Designing a minibinder for a Providencia DUF2750 protein

A tyrosine on a helix of the target, the DUF2750 domain-containing protein from Providencia, offers its ring to the first helix, the following loop and the second helix of a 94-residue minibinder. All structures and binding effects described here are predicted by computer; none has been measured.

Target sequence: MNNNLFSPNDKEIKNVHALRPYQQYNYFVGKIADWEQVWSLGDGKNLVTAWNDEKCLFLPLWPAKAFVELCLTGEWANFTPMLFTLKHLMTEILPDMHEANIKVALMMQSDGKKH

Starting binder: SLSRRARLRRQLVQLLYLVPLAGSSSLTEEELIQAMIDAAASDDGDEEAEEEVEELLSRGYDENYQKKLAKQQNKGKIKYGKPNPKGKKIKKKQ

This is the structural model for those sequences.
């Protein structure tokens, strides 16, 4: 695993948030292939799934801590960013999501007002 | 290296095809297939990867599914539900 954390600055984060879904998908895949670092959130020991308005369970994923921190508001405020390897994502997490019918949300944003 | 990155990208894209994407991160079936084609092309010379791309292209384009995904994308970002601390927990190993 790379000892340095991928740390985009605020300008990059803003530009990424303006991308269309397929561009965000490519950004996510490219960054975690380069850095082999994946972030989600949880209680420090376990990742936590959430549900959306359609009552589907999902696991949010991001390529950097700063994206996660922007989502720690409201009912999510007490969770913590959690880092894991791309190997762990591919060998354990994604297979578990597939088996359990849990979706993933890539590059999820927390400001709330977008319809 | 470039070869390692290309292999990891291909494997990741294949796994992400199997696990549905939620809300505003949803892609059309055509976009998912294109991601696999792009990833396979960067891993040049892998016969298994080329066979997988041909199989995916032959699985059929479903216009009703594509129309549904387009509606999902037009609704914007995923509206957050309440986080569920008692939901399925996934072991983290580092």
């Amino acid at each position: 695993m790379n000892n340095n954390l991928f740390s985009p600055n605020d300008k990059e984060i803003k530009n990424v948030h303006a991308l269309r879904p397929y561009q965000q998908y490519n950004y996510f895949v490219g960054k975690i292939a380069d850095w082999e670092q994946v972030w989600s959130l949880g209680d420090g020991k376990n990742l936590v799934t959430a549900w959306n308005d359609e009552k589907c369970l999902f696991l949010p994923l991001w390529p950097a801590k700063a994206f996660v921190e922007l989502c720690l508001t409201g009912e999510w405020a007490n969770f913590t960013p959690m880092l894991f390897t791309l190997k762990h994502l591919m060998t354990e997490i994604l297979p578990d999501m597939h088996e359990a019918n849990i979706k993933v949300a890539l590059m999820m944003q927390s400001d709330g007002k977008k319809h | 290296s470039l070869s390692r990155r290309a292999r990891l990208r291909r494997q990741l894209v294949q796994l992400l095809y199997l696990v549905p994407l939620a809300g505003s991160s949803s892609l059309t079936e055509e976009e998912l297939i294109q991601a696999m084609i792009d990833a396979a092309a960067s891993d040049d010379g892998d016969e298994e990867a080329e066979e997988e791309v041909e199989e995916l292209l032959s699985r059929g384009y479903d216009e009703n599914y594509q129309k549904k995904l387009a509606k999902q994308q037009n609704k914007g970002k995923i509206k957050y539900g309440k986080p569920n601390p008692k939901g399925k927990k996934i072991k983290k190993k580092q």

That tyrosine is the target's Tyr25. Beside it, binder Leu12, Leu15, Leu16 and Val19 cover a hydrophobic patch that includes the target's Val29, Ile32, Leu86, Met90 and Leu94, while binder Arg4 and Arg5 form salt bridges with the target's Glu36 and Asp34. All mutations are in the binder. Each mutant is compared with the parent sequence, the best design up to that point.

Tyrosine in place of Ser26, tryptophan in place of Leu27 and glutamine in place of Lys93 are together predicted to weaken binding sharply. No reliable pose emerges. Leu27 normally nestles against the target's Pro21, Tyr22 and Tyr25, so adjacent large rings may overfill that corner, although no mutation is tested alone.

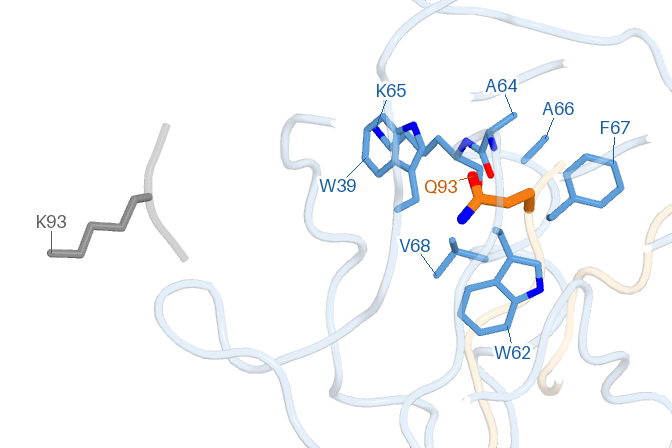
Glutamine in place of Lys93, overlaid on the parent's pose near target Trp62 and Lys65, with the old side chain gray, the new one orange and target residues blue. Only one of the repeated predictions is pictured each time, with dashes for its possible hydrogen bonds; the text counts only contacts that most of the models share.

The next mutant has alanine in place of Leu18, aspartate in place of Ala35 and arginine in place of Tyr80. Predicted binding diminishes greatly, and the binder cannot be placed with confidence. Ala35 lies against the target's Tyr25, where a partly buried carboxylate could be costly, but the other mutations may also contribute.

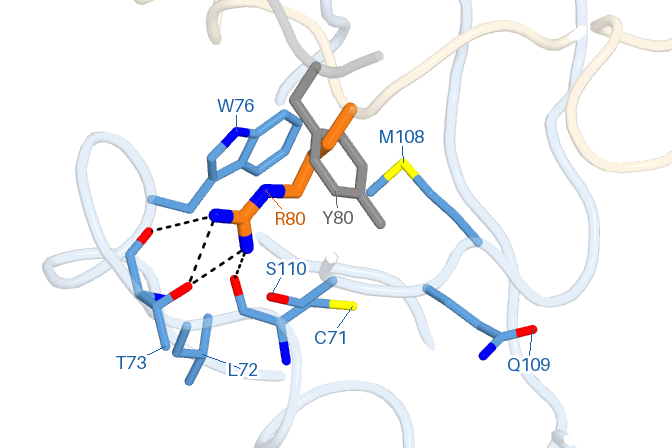
Arginine in place of Tyr80, near target Trp76, Met108 and Ser110.

With valine in place of Leu18, proline in place of Val19 and valine in place of Pro85, binding is predicted to weaken severely. The pose is unresolved. Val19 ends the first helix against the target's Leu94, His98 and Val104, and proline, lacking an amide hydrogen, may distort that turn.

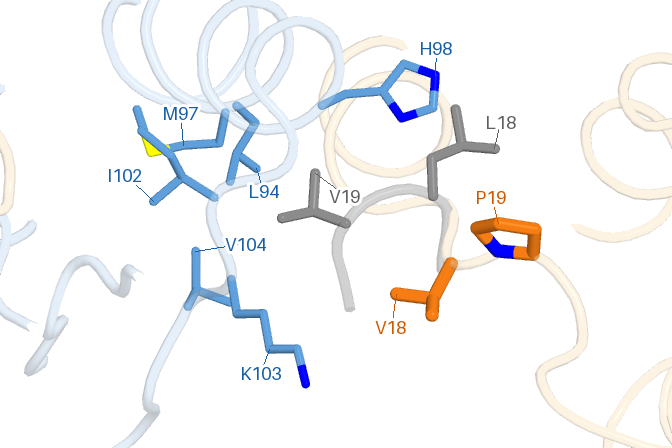
Proline in place of Val19 and valine in place of Leu18, overlaid on the parent's pose near target Leu94, His98 and Val104.

Methionine in place of Gln94 leaves predicted binding about the same. Neither side chain at the binder's tip holds a steady contact, and although the pose shifts, the parent sequence stays.

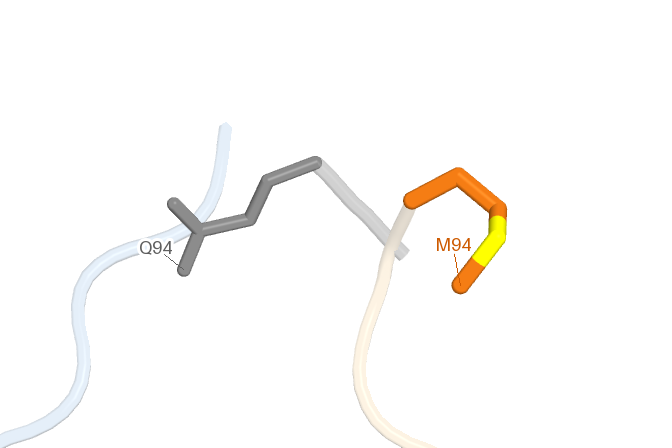
Methionine in place of Gln94, with the parent overlaid on the new pose and no target residue close enough to show.

Combining phenylalanine in place of Arg9, asparagine in place of Tyr80 and isoleucine in place of Lys92 is predicted to diminish binding. In a shifted pose, Phe9 spreads from the target's Val29 onto Gly30 and Ala33, and Ile92 finds the target's Leu47, Met82 and Phe84. Binder Val13 loses the target's Val29, but the contacts do not clearly explain the decline.

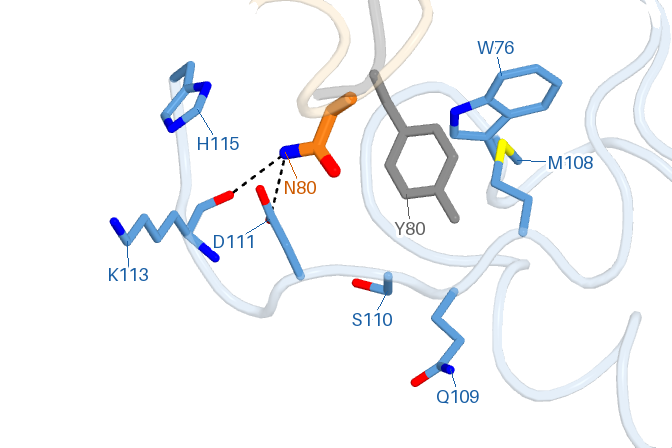
Asparagine in place of Tyr80, near target Met108, Ser110 and Asp111.

Tryptophan in place of Leu12, valine in place of Ile78 and histidine in place of Lys88 are predicted to weaken binding drastically, leaving no dependable pose. Only Leu12 has steady contacts beforehand, sitting among the target's Val29, Ile32, Leu86 and Met90. An indole ring is plausibly too large for that space.

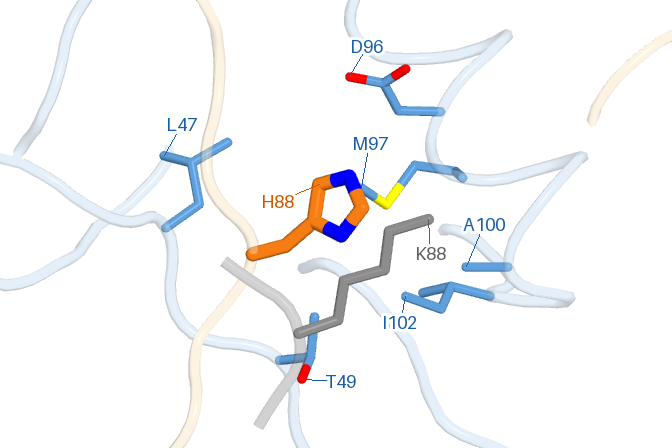
Histidine in place of Lys88, near target Leu47, Asp96 and Ile102.

A mutant with valine in place of Leu15, leucine in place of Ala22 and valine in place of Ala35 shows essentially unchanged predicted binding and is not kept. Val15 still meets the target's Met90 and Leu94, Leu22 preserves the backbone hydrogen bond to the target's Val104, and Val35 rests on the target's Tyr22 and Tyr25. These positions seem to tolerate modest nonpolar changes.

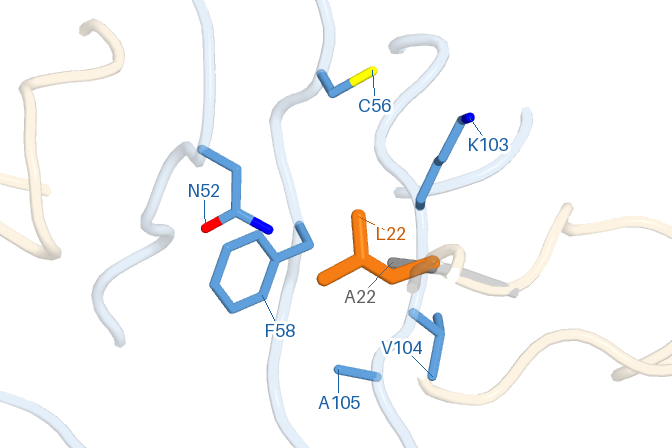
Leucine in place of Ala22, near target Phe58, Val104 and Ala105.

Glycine in place of Pro20 is predicted to strengthen binding. The loop gives up proline's packing against the target's Lys103 but keeps its backbone hydrogen bond to Val104. Binder Leu16 and Leu21 now reach that valine, while binder Val19 leaves it and hydrogen-bonds through its backbone to the target's Lys103. Glycine's flexibility probably lets the loop settle along the target strand. This mutant becomes the parent sequence.

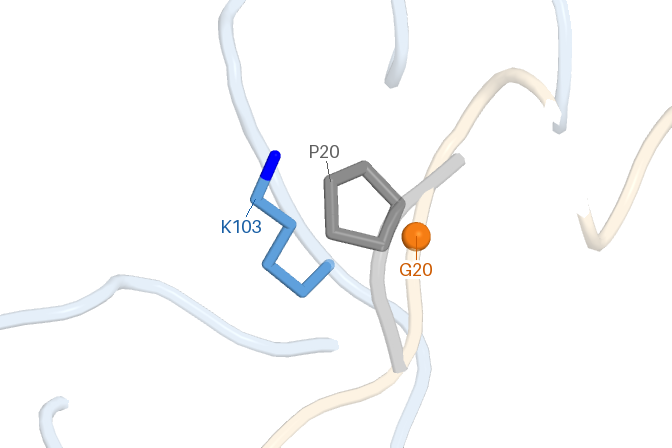
Glycine in place of Pro20, beside target Lys103.

Arginine in place of Gln72 makes no appreciable difference to predicted binding. The pose moves, but neither residue finds a lasting partner on the target, and the mutation is set aside.

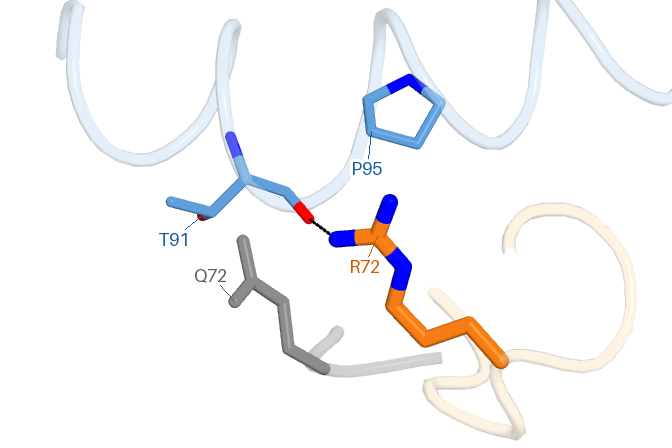
Arginine in place of Gln72, near target Thr91 and Pro95, with the parent overlaid on the new pose.

Methionine in place of Arg5, leucine in place of Arg9 and isoleucine in place of Tyr80 are predicted to diminish binding steeply. No trustworthy pose remains. In the parent sequence, the arginines touch the target's Asp34 and Val29, and Tyr80 now lies on the target's Thr49 and Ile102. Losing positive charge near an acidic surface could matter, as could losing the ring.

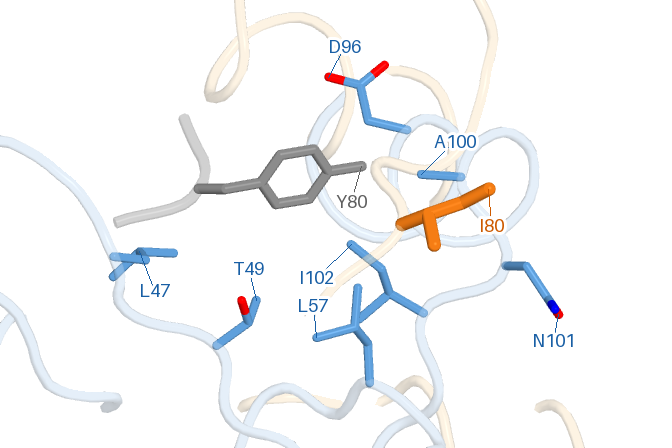
Isoleucine in place of Tyr80, overlaid on the parent's pose near target Leu47, Thr49 and Ile102.

With tryptophan in place of Leu8, asparagine in place of Lys86 and threonine in place of Ile90, the prediction is for weakened binding. Trp8 keeps the target's Leu86 but trades Glu36 for Met90, Asn86 has no steady partner, and Thr90 loses isoleucine's hold on the target's Met108. Extra bulk in the helix or lost hydrophobic contact in the tail might be responsible.

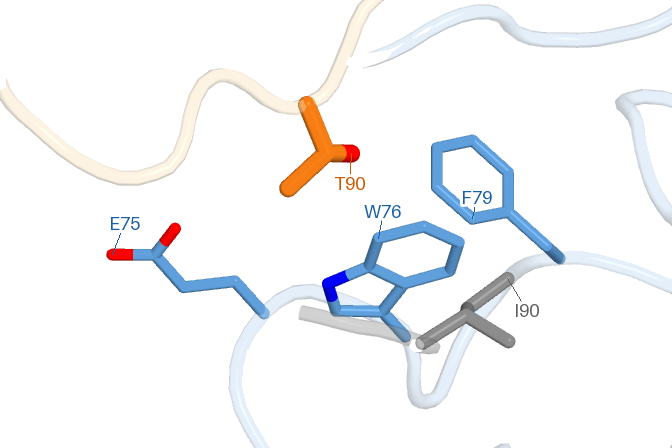
Threonine in place of Ile90, near target Glu75, Trp76 and Phe79, with the parent overlaid on the new pose.

Isoleucine in place of Val13 is predicted to leave binding much as it is. It touches the same target residues, Tyr25 and Val29, so the extra carbon apparently adds little. Valine stays.

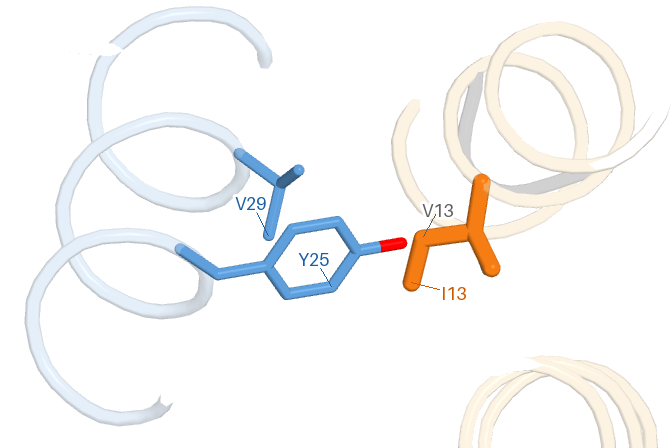
Isoleucine in place of Val13, beside target Tyr25 and Val29.

Alanine in place of Val13, phenylalanine in place of Tyr80 and leucine in place of Lys92 are predicted to weaken binding. Ala13 loses the target's Val29 and only grazes Tyr25, suggesting it is too short. Phe80 moves from the target's Thr49 and Ile102 to the area around Trp76 and Met108. Leu92 reaches the same patch as Ile92 did, again without a net benefit.

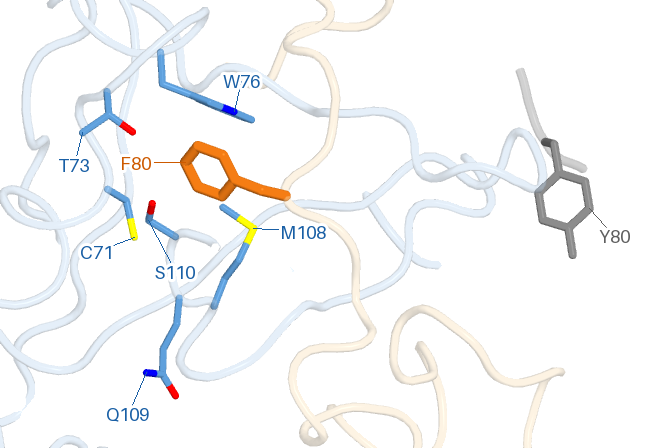
Phenylalanine in place of Tyr80, near target Cys71, Trp76 and Met108, with the parent overlaid on the new pose.

Glutamate in place of Gln11, valine in place of Gly81 and alanine in place of Pro83 are predicted to boost binding. Glu11, like glutamine, only brushes the target's Met90. Val81 retains the backbone pairing with the target's Leu47, extends it to Thr49 and contacts Asn46 and Val48. Ala83 also pairs with the target's Thr49 and touches Trp76 and Phe79. Valine favors strands and alanine supplies the amide hydrogen that proline lacks, so better strand pairing is a likely reason, though no mutation is isolated. All three enter the parent sequence.

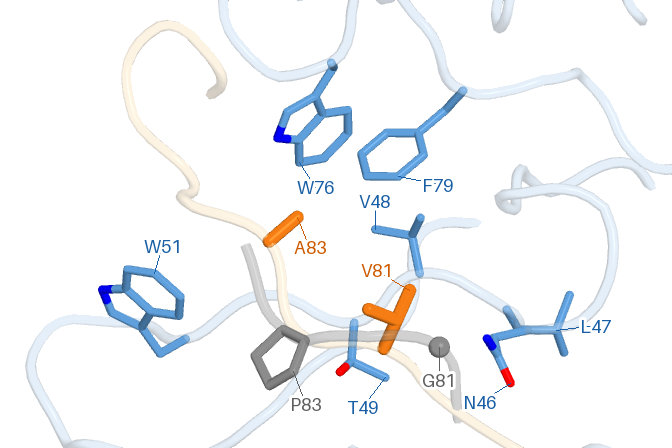
Valine in place of Gly81 and alanine in place of Pro83, beside target Leu47, Val48, Thr49 and Phe79.

Glycine in place of Asn84 is predicted to diminish binding. The backbone hydrogen bond to the target's Trp76 survives, but contact with its Trp51 and Glu75 disappears and the pose shifts. The asparagine side chain probably steadies the loop leaving the strand.

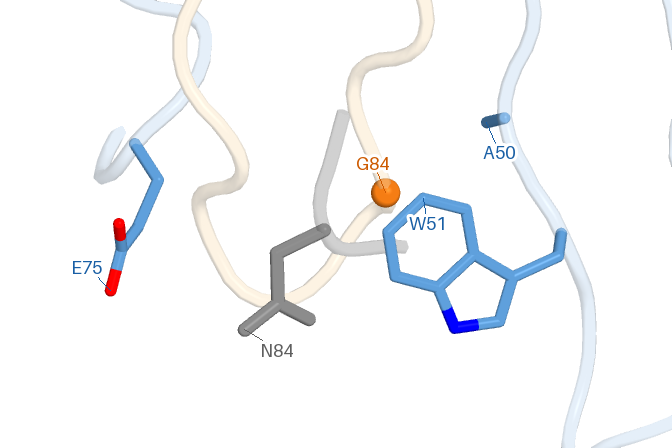
Glycine in place of Asn84, near target Ala50, Trp51 and Glu75.

For phenylalanine in place of Val13, valine in place of Lys79 and isoleucine in place of Lys88, predicted binding weakens. Phe13 loses the target's Val29, perhaps because the ring fits poorly, and position 79 no longer pairs with the target's Leu47. Ile88 forfeits lysine's hydrogen bonds to the target's Thr73 and its packing around Trp76, a combination that suits a long chain with a polar tip.

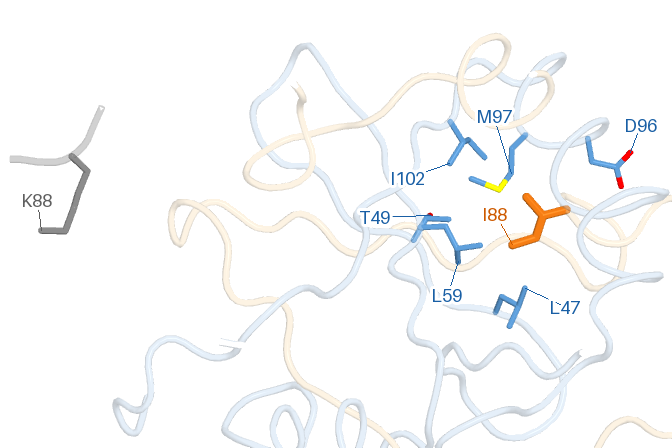
Isoleucine in place of Lys88, near target Leu47, Met97 and Ile102, with the parent overlaid on the new pose.

Methionine in place of Tyr65, phenylalanine in place of Lys68 and arginine in place of Gln72 are predicted to strengthen binding. None of the old residues has a steady contact. Now Met65 lies on the target's Pro95 and His98, Phe68 skims Thr91 and Pro95, and Arg72 meets Glu92 and forms a salt bridge with Glu99. Binder Leu69, Lys71 and Gln73 also engage, while Leu18 and Val19 release the target's His98. Arg72 alone makes no difference in an earlier parent, so its salt bridge may depend on these neighbors or on the improved strand. The mutations are kept.

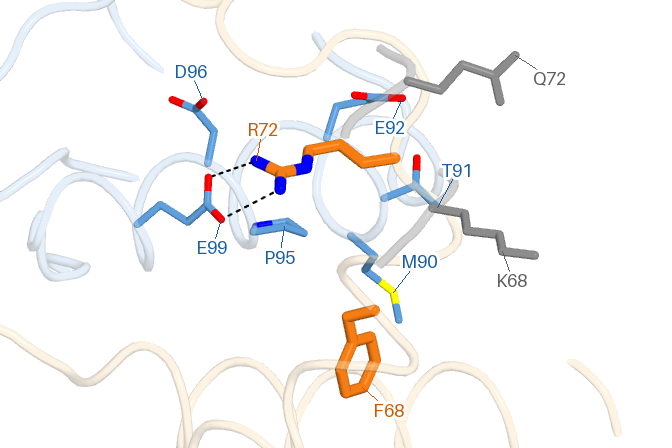
Arginine in place of Gln72 and phenylalanine in place of Lys68, near target Glu92, Pro95 and Glu99, with the parent overlaid on the new pose.

This mutant is the best design overall, with Glu11, Gly20, Met65, Phe68, Arg72, Val81 and Ala83. It is predicted to bind far better than the starting binder, through a confidently modelled interface.

Final binder: SLSRRARLRRELVQLLYLVGLAGSSSLTEEELIQAMIDAAASDDGDEEAEEEVEELLSRGYDENMQKFLAKRQNKGKIKYVKANPKGKKIKKKQ

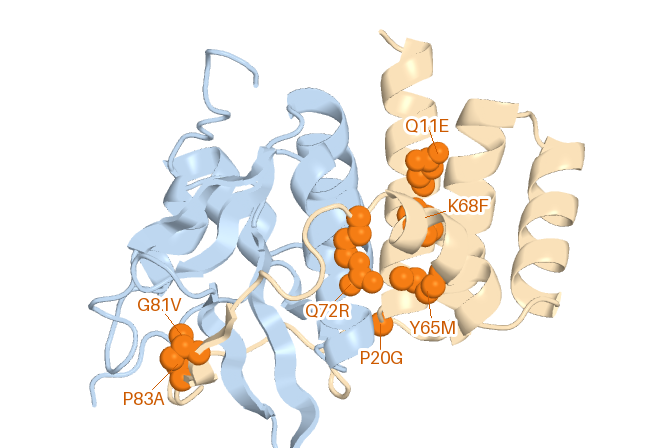
The final complex, with the target pale blue, the binder pale orange and side chains that differ from the start as orange spheres.

The predictions favor medium-sized aliphatic side chains at binder positions 8, 12, 13, 15, 16 and 19 over the target's hydrophobic patch, leucines at 21 and 27 beside its Tyr25, and a small nonpolar residue at 35. They also favor backbone pairing, with glycine at 20 against the target's Val104 and strand-compatible residues at 81 and 83 along its Leu47 to Thr49. Around that strand, the best design retains Tyr80, Asn84 and Lys88. Binder Met65 and Leu69 cover the target's Pro95, and arginines at 4, 5 and 72 complement its Glu36, Asp34 and Glu99.

The predictions argue against removing the side chain at binder position 84. Less certainly, because the evidence comes from combined mutations, they disfavor large rings at 8, 12, 13 or 27, alanine at 13, proline at 19, negative charge at 35, and replacing Arg9, Tyr80 or Lys88.